# Side-chain substitutions at the interface of a minibinder and a bacterial cupin

The target is a bacterial cupin type-2 domain-containing protein, with the sequence: MSERDLDSLLAANALAAGENFKVVTLGQTREVSHHVVQIRDREAPHIHKDHDVTVVILRGQGYLMWEKERMDLFAGDILFIPRGAAHYFINTHSGPTVALAIYSPPFDGKDTIPVEQP

The starting design is a 74-residue helical minibinder: SKRENFLRMKKYYKKIINKAGFIFADLEKTLEKVAKNELTDEEIEEKWDSYPEEQLKWILKQVEKLEKEEKEKQ

A model of the two together, with the target as the first chain:
Amino acid sequence: MSERDLDSLLAANALAAGENFKVVTLGQTREVSHHVVQIRDREAPHIHKDHDVTVVILRGQGYLMWEKERMDLFAGDILFIPRGAAHYFINTHSGPTVALAIYSPPFDGKDTIPVEQP
Amino acid sequence: SKRENFLRMKKYYKKIINKAGFIFADLEKTLEKVAKNELTDEEIEEKWDSYPEEQLKWILKQVEKLEKEEKEKQ
Repeated sequence: MSERDLDSLLAANALAAGENFKVVTLGQTREVSHHVVQIRDREAPHIHKDHDVTVVILRGQGYLMWEKERMDLFAGDILFIPRGAAHYFINTHSGPTVALAIYSPPFDGKDTIPVEQP
Repeated sequence: SKRENFLRMKKYYKKIINKAGFIFADLEKTLEKVAKNELTDEEIEEKWDSYPEEQLKWILKQVEKLEKEEKEKQ
């Protein structure tokens, strides 16, 4: 991976008009994978059955619903979401919120499981 | 059939993930291969069985909603 500057990474991967989100994989090892996520609107509620995730808010703000609790998040905030926890993010920033997401073990492309709300 | 359901998912996939705010990265690759007729029926069965059942059910529910909306526009 040659990109080291967040502004350059975001410029190369800008959200198009009407596009809600974009994910850029920075890399992975046997133990973890690292991603930069942009989200303009919100996520649907979901769980990861087999992966823990650490989220670092790099820019923007919003709130995370975690097992029906609200957590307001701002740039600089760090959150650990253990596997099995239902969660979703709602952006309240005027532009996209940008986060670093770190999965352990490495994200497998299959372990995002939407959940229905009661 | 499972092939038919993958093709239905492929048609609406971009709308589904945009509304969901996340991707289904492995499924996305499978949908591309099915659309290009690059998988045998056995391989399709294997891929279908490799995804969480709840994930496929949720996606098909979104597909059904979008199919209904498209029909009502006619």

The site consists mostly of target loops, around Gly18 and Asn20, from Arg42 to His46, and from Phe107 to Glu116, with Phe21 and Val23 on a strand. All structures and outcomes here are computed, and no assay stands behind them.

## Helix 1 and the adjoining loop

The first candidate, Ile17→Val with Asn18→Leu, is probably a far better binder than the starting design. In binder helix 1, Asn18 gives up hydrogen bonds to target Gly18 and Asn20, Leu18 only grazes Gly18, and Val17 loses a faint contact with target Phe21. Meanwhile, binder Gly21 gains a backbone hydrogen bond to target Asn20, and binder Phe22 trades target Ala44 for Glu43. The benefit may therefore come from a better-seated loop. Both substitutions enter the running best.

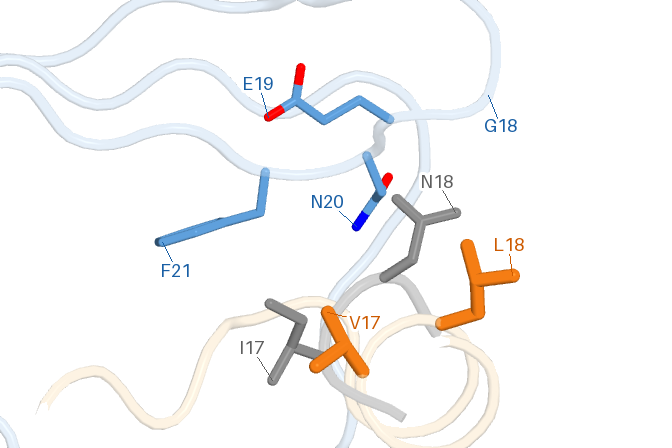
Asn18→Leu and Ile17→Val beside target Gly18, Glu19, Asn20 and Phe21, with old side chains gray, new ones orange and target residues blue. The close-ups each come from a single predicted structure, whose polar contacts are dashed; the text follows the consensus of the predictions, so the two can differ.

Were the binder to take on Gly21→Val and Phe22→Gln, the predicted result would be a large loss of binding. No reliable pose emerges. In the running best, Phe22 lies against target Phe21, Glu43, His46, Thr112 and Pro114, a surface that polar glutamine would probably cover poorly. Valine may also restrict the backbone that Gly21 offers to target Asn20.

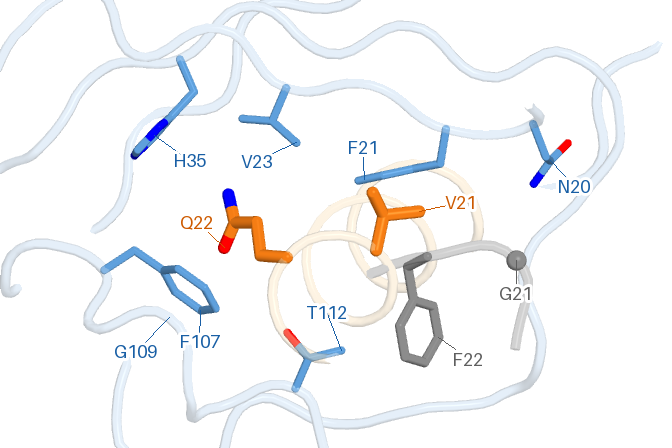
Phe22→Gln and Gly21→Val laid onto the earlier pose, near target Asn20, Phe21, Val23 and Thr112.

If Ala20→Gln with Lys61→Arg is tested, it should come out far behind the running best. The binder cannot be placed with confidence. Its Ala20 ordinarily bonds backbone to backbone with target Ala44, an approach that glutamine might crowd. Arginine retains the charge with which Lys61, in helix 4, pairs with target Glu116, although it cannot be excluded as a cause.

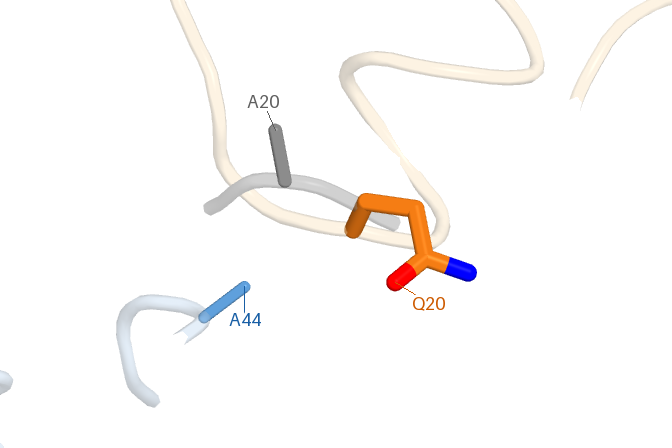
Ala20→Gln laid onto the earlier pose, beside target Ala44.

## The flanks of the interface, from target Ala44 to Pro114

For the Phe24→Trp and Ser50→Leu variant, we would expect much weaker binding. Trp24 keeps the contact with target Pro114 and adds a hydrogen bond to the backbone of target Thr112, while Leu50 touches target Lys110 without serine's hydrogen bond. Binder Gly21 and Ile23 lose their hold on target Asn20 and Phe21, which suggests that the added bulk unseats the loop.

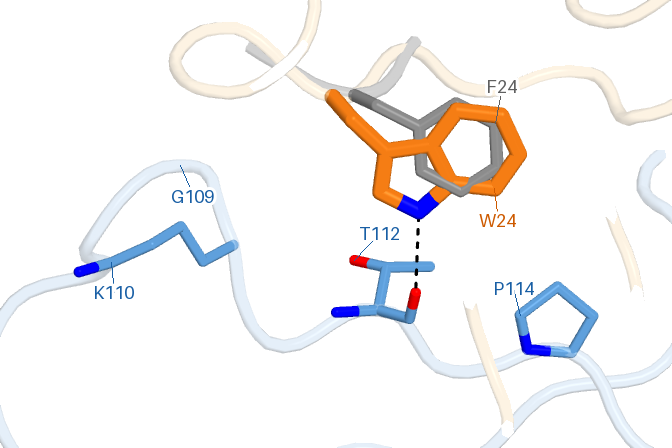
Phe24→Trp among target Gly109, Lys110, Thr112 and Pro114.

Ala20→Asn with Pro52→Asp is likely a major setback. The modelled pose becomes uncertain. A larger, polar residue again faces target Ala44, and a charged one replaces the proline ring resting on target Lys110 and Ile113. Either change could be responsible.

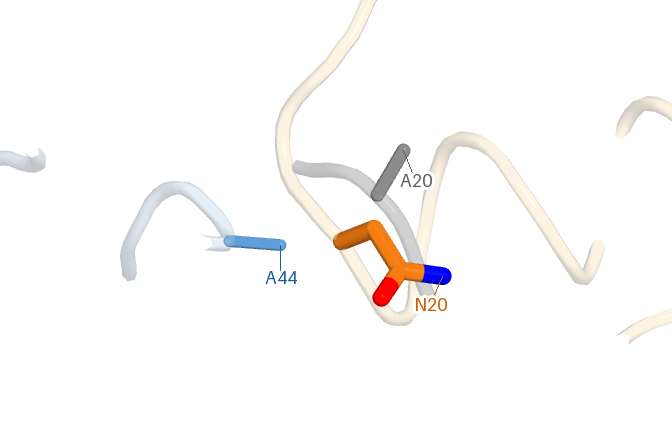
Ala20→Asn next to target Ala44.

The candidate carrying Phe22→Ile and Ile23→Glu is probably a far worse binder. It yields no trustworthy complex. Isoleucine is hydrophobic but lacks the flat face and reach of Phe22, and glutamate brings a charge to the position that lies against the ring of target Phe21.

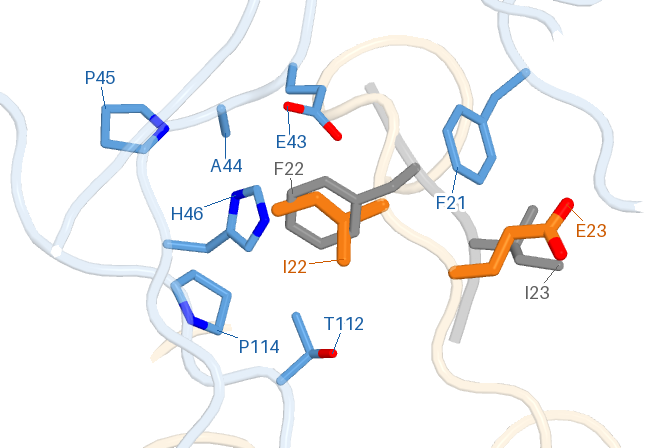
Phe22→Ile and Ile23→Glu near target Phe21, Glu43, His46, Thr112 and Pro114.

Introducing Ser50→Gln and Trp58→Thr is predicted to cause a large loss of binding. The binder's position is left unresolved. Threonine is probably too small to replace Trp58 over target Pro114, and the longer glutamine may not reproduce the hydrogen bond from Ser50 to target Lys110.

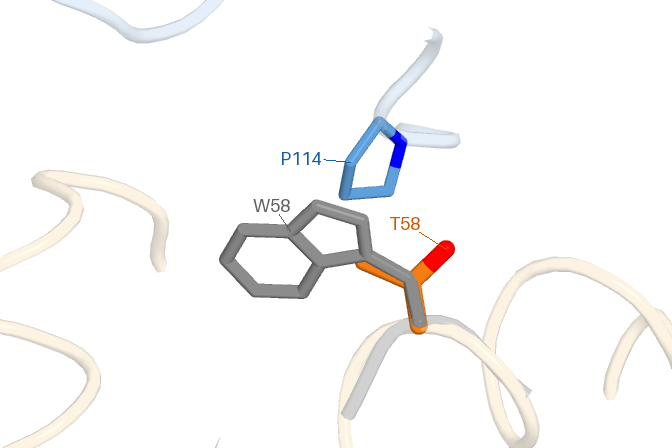
Trp58→Thr laid onto the earlier pose, beside target Pro114.

A candidate with Pro52→Ile and Trp58→Phe should fall well behind the running best. Again no dependable pose is found, although both positions remain nonpolar. Shape may matter here: proline constrains the binder loop beside target Lys110 and Ile113, and tryptophan offers target Pro114 a broader ring than phenylalanine does.

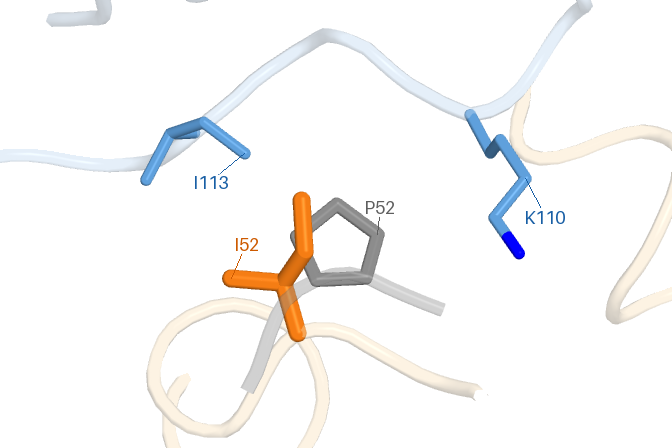
Pro52→Ile beside target Lys110 and Ile113.

## The approaches to helices 2 and 4

With Ile23→Pro and Ala25→Glu, we would expect stronger binding than the running best's. Pro23 preserves the contact with target Phe21 and may stiffen the binder loop. At the start of helix 2, Ala25 only skims target Gly109, whereas Glu25 reaches target Phe107. Their contributions cannot be separated, and both are carried forward.

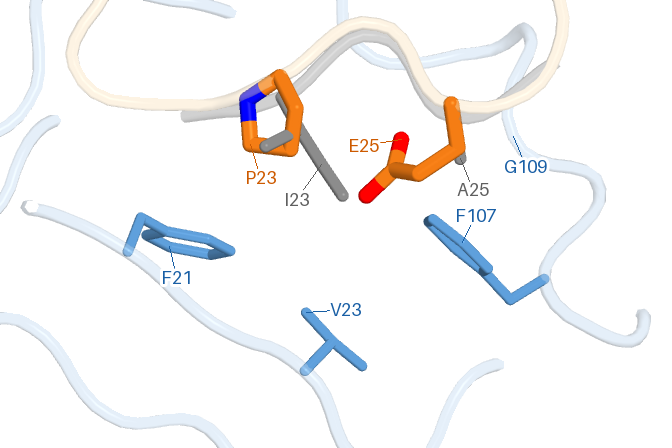
Ala25→Glu and Ile23→Pro near target Phe21, Val23, Phe107 and Gly109.

Glu25→Ala with Glu54→Pro is likely a severe setback. The complex has no well-defined pose. The return to alanine removes the side chain that reaches target Phe107, while Glu54, in helix 4, has only marginal contact with target Lys49 and Ile113. These modest contacts do not explain so large a drop.

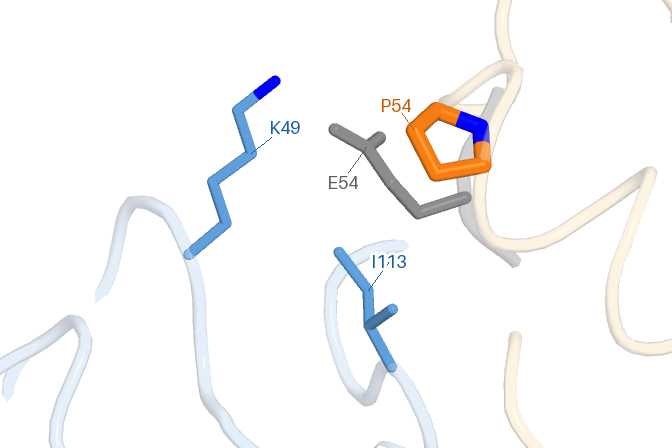
Glu54→Pro laid onto the earlier pose, near target Lys49 and Ile113.

The Asp26→Tyr and Lys61→Tyr candidate is probably a worse binder. Tyr26 keeps aspartate's backbone hydrogen bond to target Gly109 and its packing on Gly109 and Lys110, but binder Ser50 loses its hydrogen bond to that lysine. Tyr61 forfeits the salt bridge to target Glu116. Removing a negative charge beside target Lys110 may also contribute.

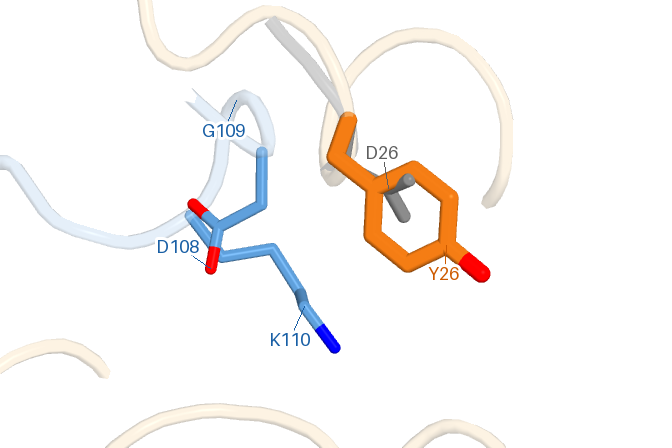
Asp26→Tyr beside target Asp108, Gly109 and Lys110.

Were the binder to acquire Pro23→Phe and Pro52→Glu, predicted binding would fall sharply. Phe23 still meets target Phe21. Glu52 keeps contact with target Ile113 and forms a salt bridge with target Lys49, but it leaves Lys110 and approaches the like charge of target Asp50. That repulsion, or the loss of both rigid prolines, may outweigh the new ion pair.

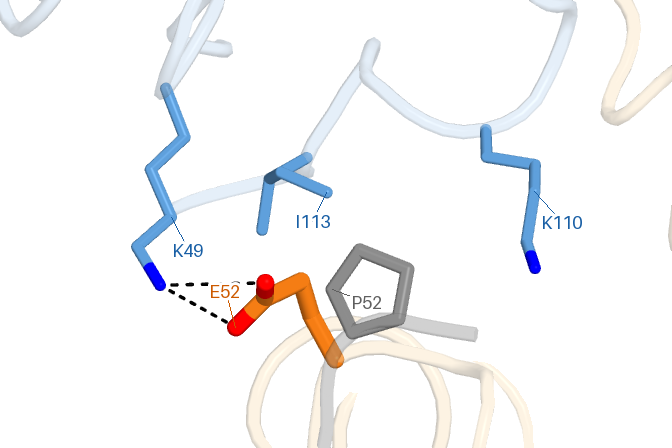
Pro52→Glu among target Lys49, Lys110 and Ile113.

If Lys19→Val with Glu54→Pro is tested, it should come out ahead of the running best. Val19, like the lysine, scarcely meets target Ala44, Pro54 only brushes target Ile113, and binder Glu25 loses contact with target Phe107. The contacts offer no explanation, though proline may steady the start of helix 4. Pro54 is evidently tolerable here, so its earlier result may reflect its pairing with Ala25. Both substitutions join the running best.

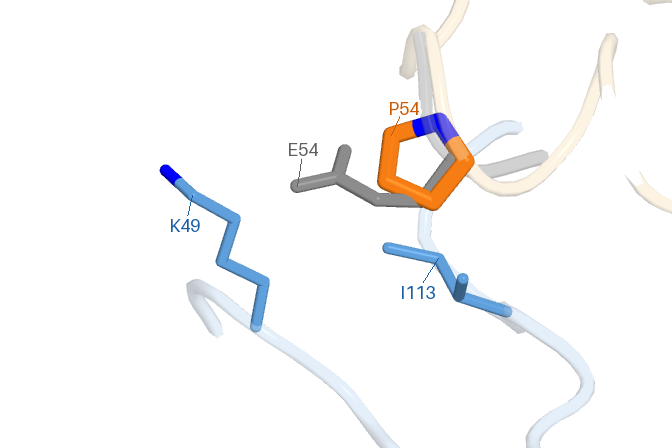
Glu54→Pro near target Lys49 and Ile113.

## The loop aromatics and the surrounding helices

For Phe22→Asn with Glu25→Asn, we would expect far weaker binding. No convincing pose remains. Asparagine probably cannot cover the surface that Phe22 spans between target Phe21 and Pro114, consistent with the other replacements of this ring. Shortening Glu25, which now rests on target Gly109, may add to the loss.

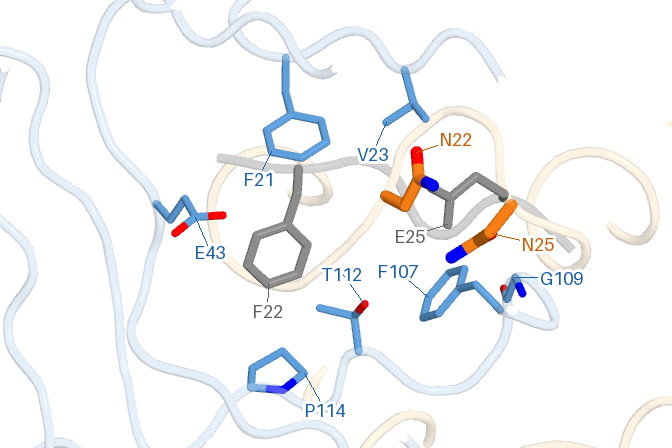
Phe22→Asn and Glu25→Asn laid onto the earlier pose, near target Phe21, Glu43, Gly109, Thr112 and Pro114.

Asp26→Tyr with Tyr51→Ser is likely a substantial setback. This time Tyr26 touches only target Lys110 and loses the backbone hydrogen bond to Gly109. Ser51 makes no stable contact, whereas Tyr51 lies along target Lys110. Binder positions 26 and 51 may thus cooperate in holding this target loop.

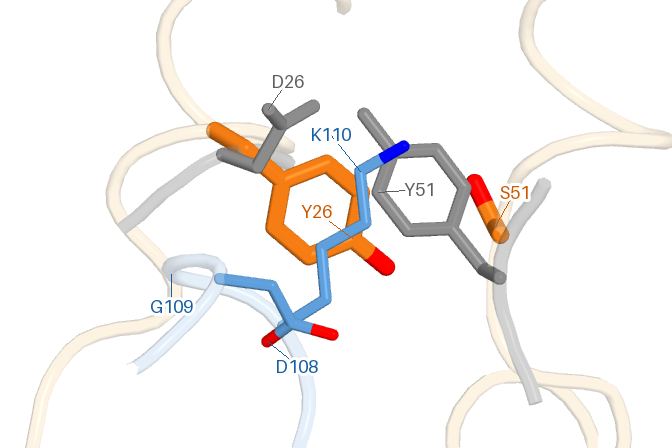
Asp26→Tyr and Tyr51→Ser around target Asp108, Gly109 and Lys110.

The Phe24→His and Tyr51→Arg candidate is probably a much worse binder. His24 loses phenylalanine's contact with target Pro114. Arg51 still packs against target Lys110 and adds a hydrogen bond to the Gly109 backbone, but the pose shifts, and binder Gly21 and Asp26 lose their backbone hydrogen bonds to target Asn20 and Gly109. The new bond apparently cannot compensate.

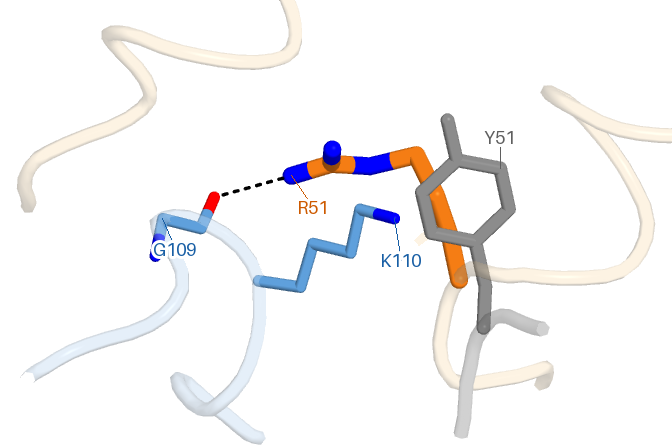
Tyr51→Arg beside target Gly109 and Lys110.

Were the binder to take on Val19→Ile and Lys61→Asn, predicted binding would be essentially unchanged. Ile19 remains at the fringe of target Ala44, and Asn61 gives up the salt bridge to target Glu116. That bridge therefore seems dispensable, which points toward position 26 in the earlier Asp26→Tyr and Lys61→Tyr result. The running best is retained.

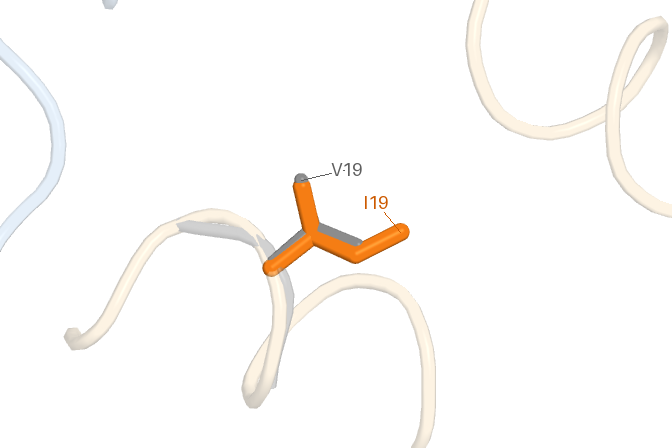
Val19→Ile, with no target residue close enough to be drawn.

## The resulting interface

The best design overall carries Ile17→Val, Asn18→Leu, Lys19→Val, Ile23→Pro, Ala25→Glu and Glu54→Pro. It has a confidently modelled interface and is predicted to bind far better than the starting design.

Its sequence is: SKRENFLRMKKYYKKIVLVAGFPFEDLEKTLEKVAKNELTDEEIEEKWDSYPEPQLKWILKQVEKLEKEEKEKQ

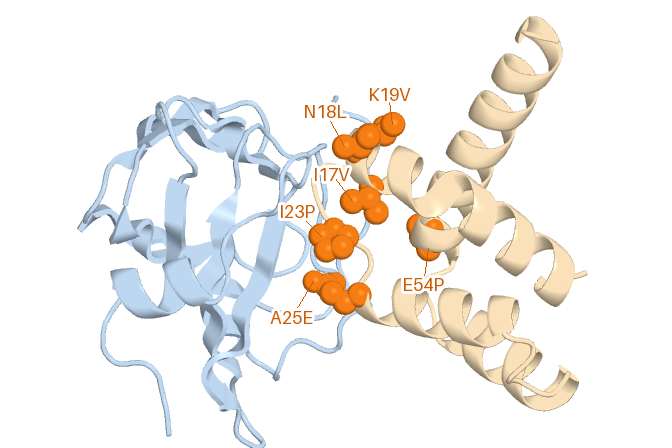
The whole final complex, with the target pale blue, the binder pale orange and side chains that differ from the start as orange spheres.

Because every candidate pairs substitutions, preferences at single positions are inferences. The predictions favor a binder loop with small residues at 20 and 21, whose backbone bonds to target Ala44 and Asn20, followed by Phe22 across the central surface, Pro23 against target Phe21 and Phe24 against target Pro114. Trp58 supplies another broad ring at that proline. Around target Gly109 and Lys110, they favor binder Glu25, Asp26, Ser50 and Tyr51, with Pro52 resting on target Ile113. Binder Gln55, never varied, hydrogen-bonds to the backbone of target Lys110 and Thr112.

The predicted gains come with changes at the margins: aliphatic residues at binder positions 17 to 19 and prolines near helix starts. Position 61 appears not to need its charge. The predictions disfavor enlarging binder positions 20, 21 or 50, replacing the interface aromatics or Pro52, and adding a hydrogen bond or salt bridge at the expense of the existing fit.